Q: What is the target, and where is the binding site?

A: It is an antibiotic biosynthesis monooxygenase from Actinomycetes. The modelled site is mostly helical, with some strand and loop residues alongside. All structures and outcomes here are computed predictions, not assay results.

Q: The binder is a nanobody, and both chains are numbered sequentially, without an antibody scheme.

Target: MPVVYRVDKFQVPEAVRDEFWGHVRRTHEILRHQHGFLDDALLEQHSGPGRFNAVTIVRWSSEDDLPAARAAAEAGHRKAGFTPAAFFARTGIEADVANYVETTSG

Starting binder: EVQLVESGGGVVQPGGSLRLSCAASGFTLSSYFMYWYRQAAGIERELIAAITVRGVTEYVDSVKGRFTISRDNSENTMYLQMNSLRAEDTGLYYCARPEEPNDDPIYGEPLIWGQGTLVTVSS

Folding the sequences together gives this model.
Amino acid sequence: MPVVYRVDKFQVPEAVRDEFWGHVRRTHEILRHQHGFLDDALLEQHSGPGRFNAVTIVRWSSEDDLPAARAAAEAGHRKAGFTPAAFFARTGIEADVANYVETTSG
Amino acid sequence: EVQLVESGGGVVQPGGSLRLSCAASGFTLSSYFMYWYRQAAGIERELIAAITVRGVTEYVDSVKGRFTISRDNSENTMYLQMNSLRAEDTGLYYCARPEEPNDDPIYGEPLIWGQGTLVTVSS
């Protein structure tokens, strides 16, 4: 099974930057304890004209690890009183989420 | 059209068993990650069990060892066998599918839901 790259791209208004990263850091702490977690990166746009100013990447050993990670994240959100859909709607944060695998090398 | 229809809910005593069904139409069930959620009154739905495209199953701790998710590809139906039921298992049970195959969103991206089937565990 190939390693899966979960890549979340966000456009985060400056006024909510710290609140956004607070929620993301808490979420990634949960993910770091899940079976199949390999590593993560929490990135802010440094330069360039791209429309997303924040990107998070998590590498998972297999797509089969994703359901447990989802369960753990949802439980953690409930415990923290965090409702992601409501938060994104209130703040105007845009998100583009996809899972990727490395291309087959030639 | 994509549809999910849950059935098999009912009233059962603590320690009892129920088998829930999720009949899928409009898509091939085994091509998607599939989920069971439950919702107690006044609480948001919580994920309790999942089955991947490859058939790997996962459970939250509160149901692990008591609930078993399975599927029958010839019937395009997913099941949840619930044993050793407890009062805290009472709620509406939903099956769900992501919008895309193998998509498993962490921040609550949209799922396609059934209408739910009620399970009541009463003494």
């Amino acid at each position: 099974m190939p390693v899966v790259y979960r890549v979340d791209k966000f456009q985060v208004p400056e006024a909510v930057r710290d609140e956004f990263w607070g929620h993301v850091r808490r979420t990634h702490e949960i993910l770091r304890h899940q079976h199949g977690f390999l590593d993560d990166a929490l990135l802010e746009q440094h330069s360039g004209p791209g429309r997303f100013n924040a990107v998070t990447i998590v590498r998972w050993s297999s797509e089969d690890d994703l359901p447990a990670a989802r369960a753990a994240a949802e439980a953690g959100h409930r415990k923290a009183g965090f409702t992601p859909a409501a938060f994104f709607a209130r703040t105007g944060i845009e998100a583009d989420v996809a899972n990727y695998v490395e291309t087959t090398s030639g | 059209e994509v549809q999910l229809v849950e059935s098999g809910g009912g009233v059962v005593q603590p320690g009892g068993s129920l088998r829930l069904s999720c009949a899928a139409s409009g898509f091939t069930l085994s091509s998607y990650f599939m989920y069971w959620y439950r919702q107690a009154a006044g609480i948001e739905r919580e994920l309790i069990a999942a089955i991947t495209v490859r058939g790997v199953t996962e459970y939250v701790d509160s149901v692990k060892g008591r609930f078993t998710i399975s599927r029958d590809n010839s019937e395009n139906t997913m099941y949840l066998q619930m044993n050793s039921l407890r009062a805290e298992d009472t709620g509406l049970y939903y099956c769900a599918r992501p919008e895309e195959p193998n998509d498993d969103p962490i921040y609550g991206e949209p799922l396609i839901w059934g209408q739910g089937t009620l399970v009541t565990v009463s003494s």

Round 1 is D104S in CDR3. The aspartate touches target L66, forms a salt bridge with target R70 and hydrogen-bonds through its backbone to target R6. Is predicted binding tighter or looser?

A: Much tighter, so this becomes the parent sequence, the base for further edits. Serine keeps the R6 and L66 contacts, while binder Y35 gains target P67 and binder E109 gains a backbone bond to R70. A small, neutral residue may fit here well enough to outweigh the lost salt bridge.

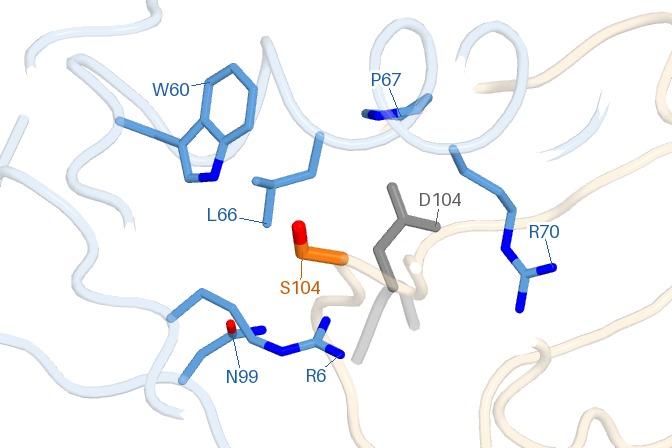
D104S near target R6, L66 and R70, with the old side chain gray, the new one orange and target residues blue. Each close-up shows one of several predicted models, with close polar atoms joined by dashes; the text follows the consensus of the predictions, so the two can differ.

Q: Round 2 is V53R+N102H. V53 in CDR2 has no lasting contact, and N102 in CDR3 hydrogen-bonds to target E63. Does the modelled complex tighten or loosen?

A: Neither, and the parent sequence stays. R53 forms a salt bridge with target E63, while H102 lies against target N99. One link to E63 may simply replace another.

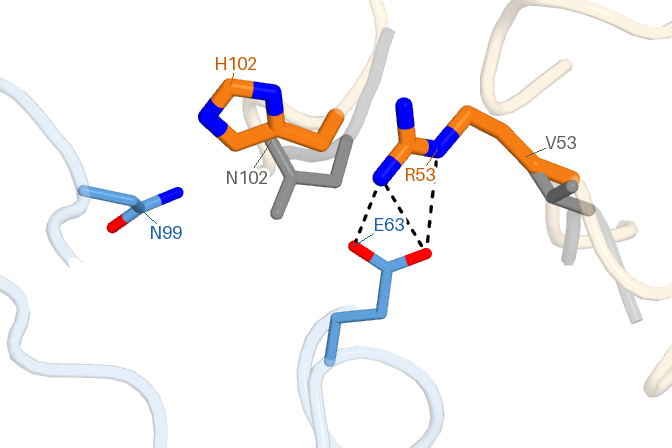
V53R+N102H with target E63 and N99.

Q: Round 3 is R54W in CDR2. The arginine rests against target M1 and forms a salt bridge with target D64. If built, would this variant outbind the parent sequence?

A: Probably not; it is predicted to fall far short. The tryptophan cannot be placed reliably, but losing the charge pair with D64 is a plausible cause.

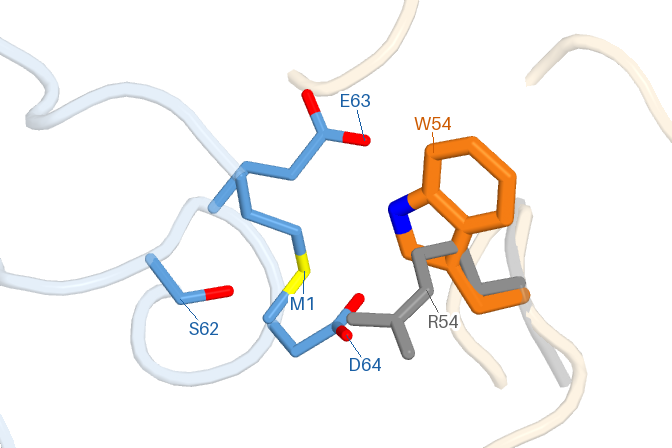
R54W laid onto the earlier pose, with target M1, E63 and D64.

Q: Round 4 is S104W+Y107H. S104 contacts target R6 and L66, while Y107 nestles among target F10, T27, H77, F82, P84 and F88. Should the pair go into affinity maturation?

A: No; it seems to undermine predicted binding badly. W104 keeps only the backbone bond to R6, H107 reaches only F10 and F88, and binder E109 loses its salt bridge to target R6. Crowding at 104 or a poorly filled aromatic pocket at 107 could be responsible.

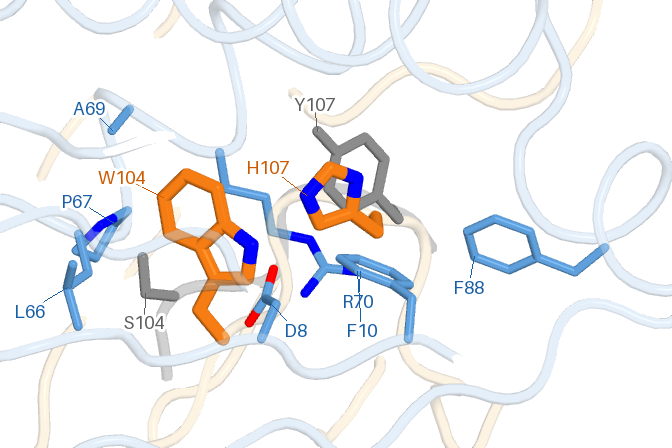
S104W+Y107H with target F10, L66, R70 and F88.

Q: Round 5 is R54I+D103E. R54 pairs with target D64, and D103 in CDR3 with target R70. Tighter or looser?

A: Far looser, by prediction. Neither new residue has a dependable position. D103E preserves its charge, which makes R54I the likelier culprit, though the two are not separated.

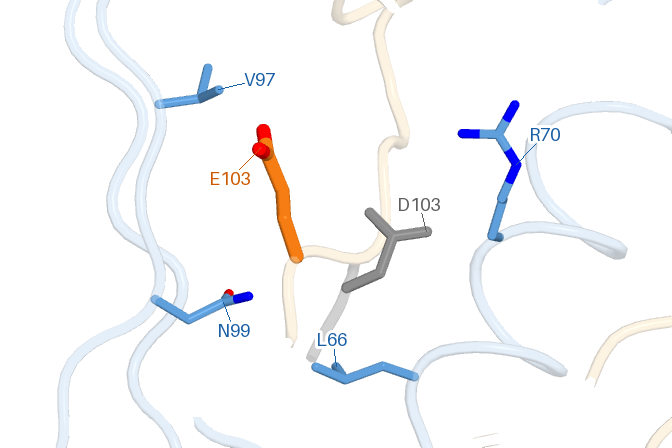
D103E with target L66, R70, V97 and N99.

Q: Round 6 is R54G alone, removing the side chain that meets target M1 and D64. What happens to the modelled complex?

A: It loosens greatly. Glycine holds no persistent contact. With both a large and a tiny replacement faring badly, the missing arginine looks like the cause.

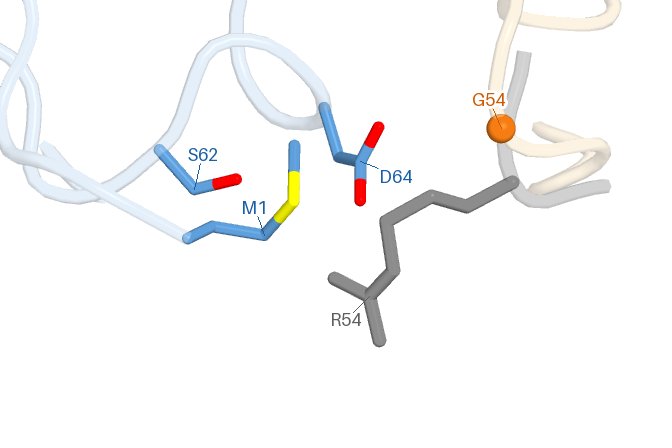
R54G with target M1, S62 and D64.

Q: Round 7 is I106V in CDR3. The isoleucine touches target R6 and L31, and its backbone bonds to target H77. Would valine beat the parent sequence?

A: Probably not; they are predicted to be about even, and isoleucine stays. Valine only grazes target R6, T27, A73 and H77, while binder E46 picks up target R78. The position appears to tolerate a shorter hydrophobic side chain.

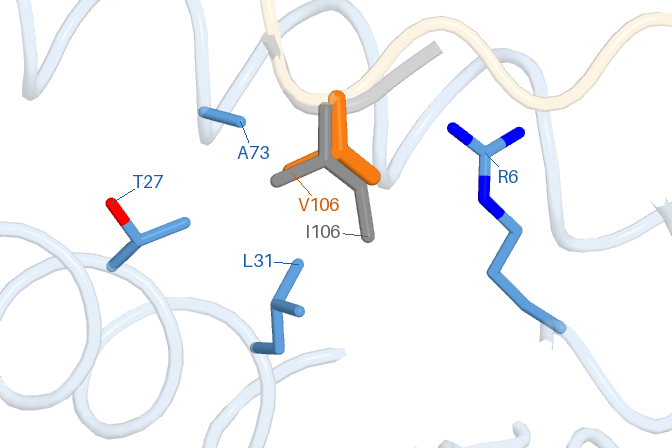
I106V with target R6, T27, L31 and A73.

Q: Round 8 is E58F+D103G. E58 in CDR2 touches target A68, and D103 has its salt bridge to target R70. Are these worth carrying forward?

A: Yes; they boost predicted binding and join the parent sequence. F58 covers target P67, A68 and A71, while G103 just brushes target N99. An aromatic ring probably suits that nonpolar helical patch better than a carboxylate, although either edit could contribute.

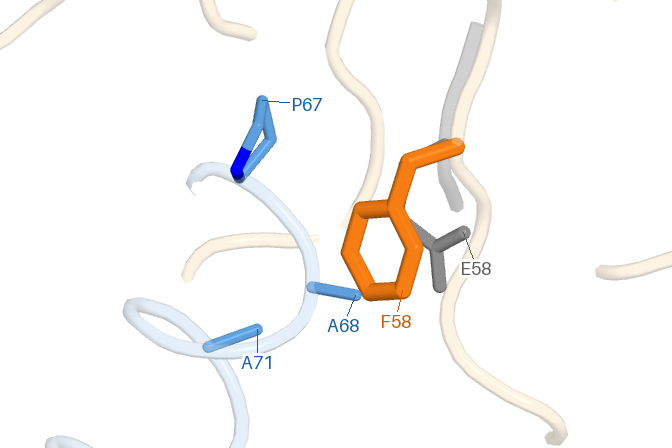
E58F with target P67, A68 and A71.

Q: Round 9 is Y35R+F58L. Y35 in CDR1 lies against target P67 and R70, and F58 on that nonpolar patch. Is binding expected to be tighter or looser?

A: Much looser. The model gives no trustworthy placement, so contacts cannot explain it. Arginine might repel target R70, and leucine might cover the patch less well.

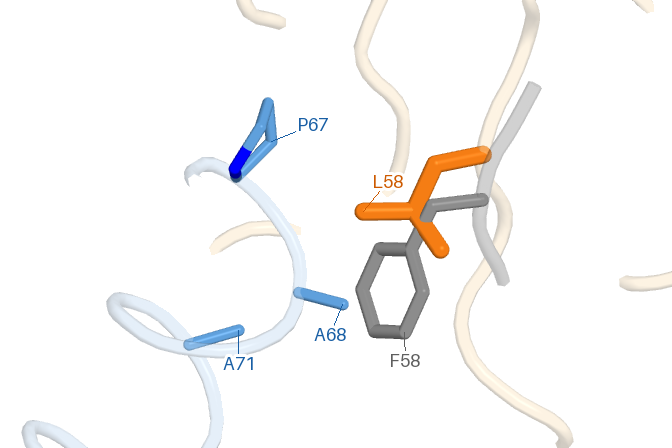
F58L with target P67, A68 and A71.

Q: Round 10 is R54G+F58Y, changing the partners of target M1 and D64 and of target P67, A68 and A71, respectively. Does the computed complex tighten or loosen?

A: It loosens sharply. Y58 covers the same three residues, but G54 makes no stable contact, and binder T52 no longer packs against D64. The weakened hold on D64 probably accounts for at least part of the drop.

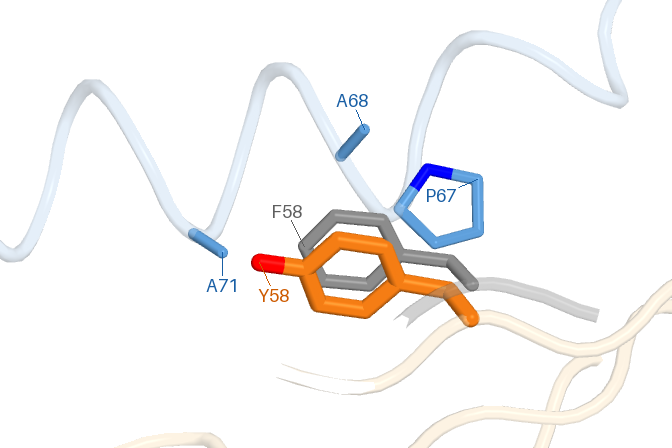
F58Y with target P67, A68 and A71.

Q: Round 11 is F58E+P105A. F58 spans its patch, while P105 in CDR3 only skims target R6 and R70. Would this variant outbind the parent sequence?

A: Probably not; it is predicted to fall short. E58 reaches only target A68, and A105 skims the same residues as proline. That points to the ring's value, though proline could also matter for loop shape.

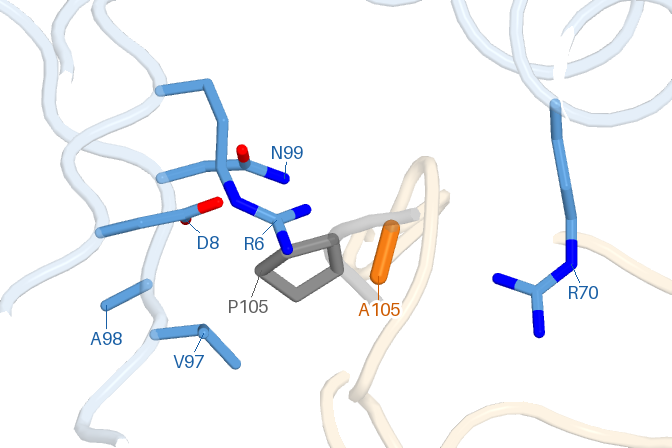
P105A with target R6, R70 and N99.

Q: Round 12 is R54G+S104D. R54 meets target M1 and D64, and in this parent sequence S104 lightly touches target R6 and R70. Should the pair be kept?

A: No; it weakens predicted binding. G54 hardly reaches D64, while D104 makes a backbone bond to R6 and touches target L66. Those contacts apparently cannot make up for the lost salt bridge.

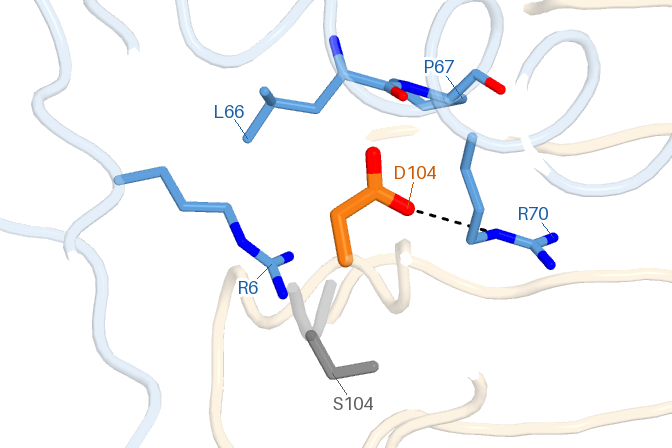
S104D with target R6, L66, P67 and R70.

Q: Round 13 is T52F+V56R in CDR2. Both original residues touch target D64, and T52 also hydrogen-bonds to it and contacts target P67. Tighter or looser?

A: Far looser in the model, and the binder shifts. R56 gains a salt bridge to D64, but F52 lies on target E63 and P67 without the hydrogen bond, and binder F33, Y35 and A50 lose contacts. The bulky ring may be prying apart a close fit.

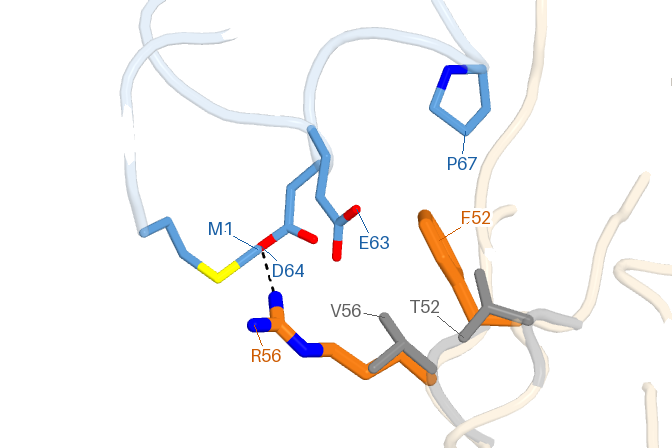
T52F+V56R with target E63, D64 and P67, the old binder laid onto the new pose.

Q: Round 14 is R54G alone, now on the parent sequence carrying F58. Arginine still contacts target M1 and D64. Does the modelled complex tighten or loosen?

A: It loosens, with glycine again finding no steady partner. The drop is smaller than in round 10, suggesting that F58Y has a cost of its own there, which its unchanged contacts do not explain.

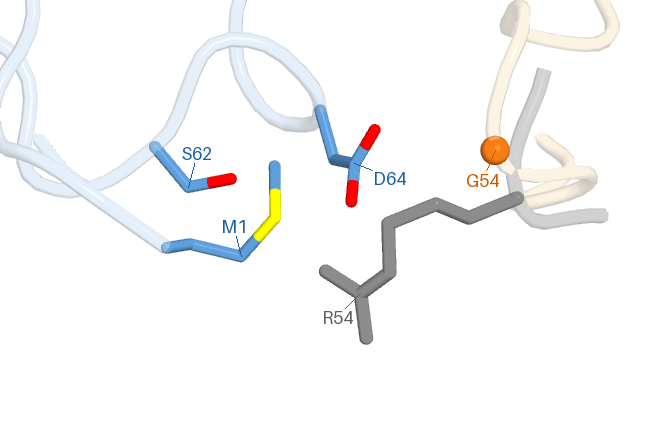
R54G beside target M1, S62 and D64.

Q: Round 15 is F33Y+S104Q. F33 in CDR1 sits against target E63 and P67, and S104 grazes target R6 and R70. If built, would it beat the parent sequence?

A: Probably not; its predicted binding is far weaker. Y33 keeps P67 and bonds to the E63 backbone, and Q104 touches target L66 and N99. However, binder Y35, T52 and I106 each lose a contact, so the larger side chains may displace their neighbours.

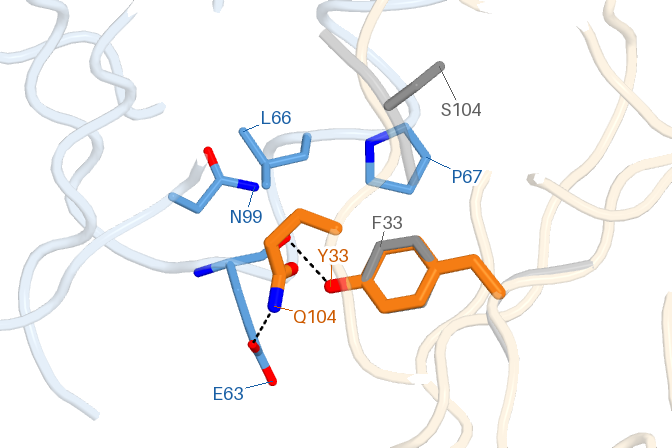
F33Y+S104Q with target E63, L66, P67 and N99, the old binder laid onto the new pose.

Q: Round 16 is E100Y+G103D in CDR3. E100 has no regular target partner, and G103 brushes target N99. Do these belong in affinity maturation?

A: Yes; they improve predicted binding and enter the parent sequence. Direct contacts do not explain why, since Y100 has no steady partner and D103 only grazes target R6 and N99. Binder I106 regains its backbone bond to target H77, so the loop may settle differently.

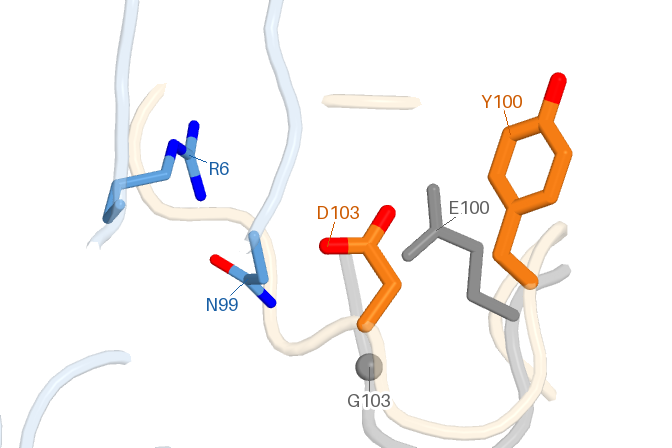
E100Y+G103D with target R6 and N99.

Q: Round 17 is F33Y+P105S. F33 touches target E63 and P67, while P105 now rests on target R70 and bonds to it through the backbone. Is predicted binding tighter or looser?

A: Looser. Y33 bonds to the E63 backbone and touches target L66 and P67. S105 keeps the R70 bond but loses the packing. Losing proline's ring may be the cost, though Y33 also appears in the weaker variant of round 15.

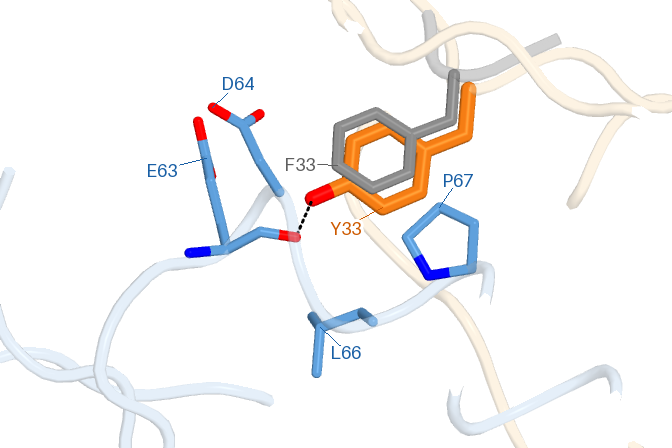
F33Y with target E63, L66 and P67.

Q: Round 18 is V56T+S104D. V56 touches target D64, and S104 now sits against target L66, hydrogen-bonding to its backbone. How does the modelled complex respond?

A: It loosens, even though T56 adds a hydrogen bond to D64. D104 trades the L66 bond for a backbone bond to target R6 and a salt bridge with target R70. As round 1 also suggests, burying polar groups may cost more than their new bonds repay.

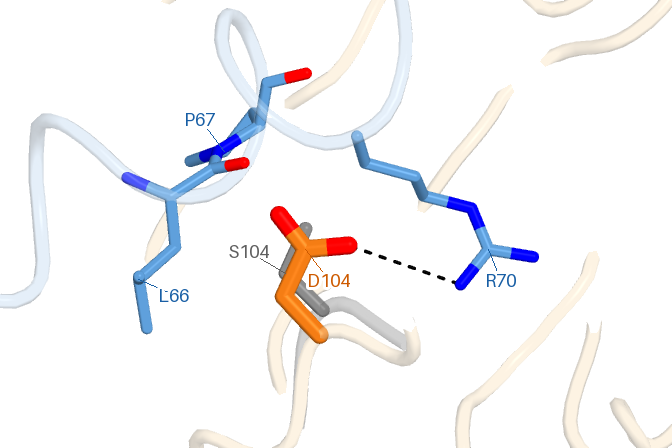
S104D with target L66, P67 and R70.

Q: Round 19 is Y35F+D103R. Y35 leans on target R70, and D103 skims target R6 and N99. Would this outbind the parent sequence?

A: Probably not; it is predicted to fall short. F35 keeps R70, but R103 finds no stable partner, the binder shifts, and its S104 and P105 lose their packing on target L66 and R70. A positive charge near the target's arginines may disturb CDR3.

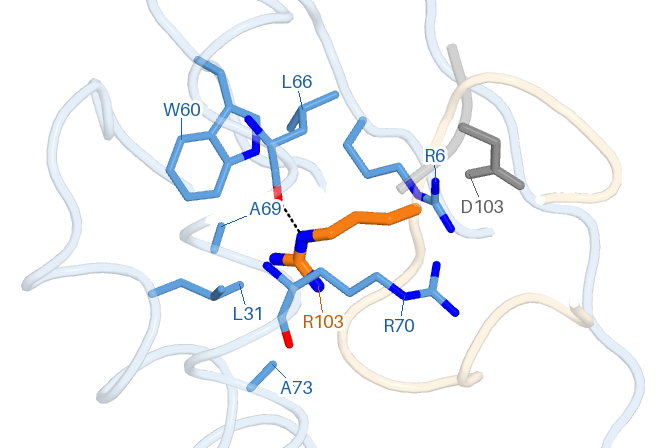
D103R with target R6, L66 and R70, the old binder laid onto the new pose.

Q: Which variant ranks highest overall?

A: The one from round 16, predicted to bind far better than the start, with a confidently modelled interface. It carries E58F+E100Y+D104S, with position 103 back at aspartate.

Its sequence: EVQLVESGGGVVQPGGSLRLSCAASGFTLSSYFMYWYRQAAGIERELIAAITVRGVTFYVDSVKGRFTISRDNSENTMYLQMNSLRAEDTGLYYCARPEYPNDSPIYGEPLIWGQGTLVTVSS

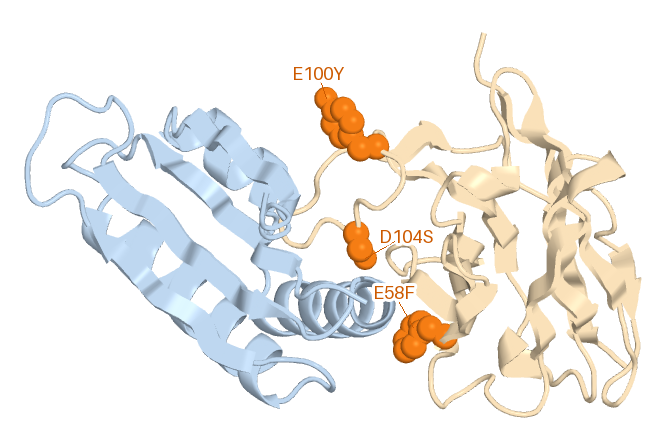
The final complex, with the target pale blue, the binder pale orange and side chains that differ from the start as orange spheres.

Q: What does this target want from a binder?

A: In CDR2, the predictions favor arginine at 54 and a small hydrogen-bonding threonine at 52, both engaging target D64, plus phenylalanine at 58 over target P67, A68 and A71. In CDR3, they favor serine at 104 beside target L66, proline at 105 against target R70, isoleucine or valine at 106, and tyrosine at 107 by target F10 and F88. Binder F33, Y35 and Y37 line the target's surface from E63 to E74, and binder E109 pairs with target R6.

The case is clearest for R54 and S104, which single edits isolate; most other preferences rest on paired edits. The predictions argue against removing R54, putting charge or bulk at 104, enlarging 52 or shrinking 107. They also caution against trusting an added salt bridge or hydrogen bond when the surrounding fit suffers.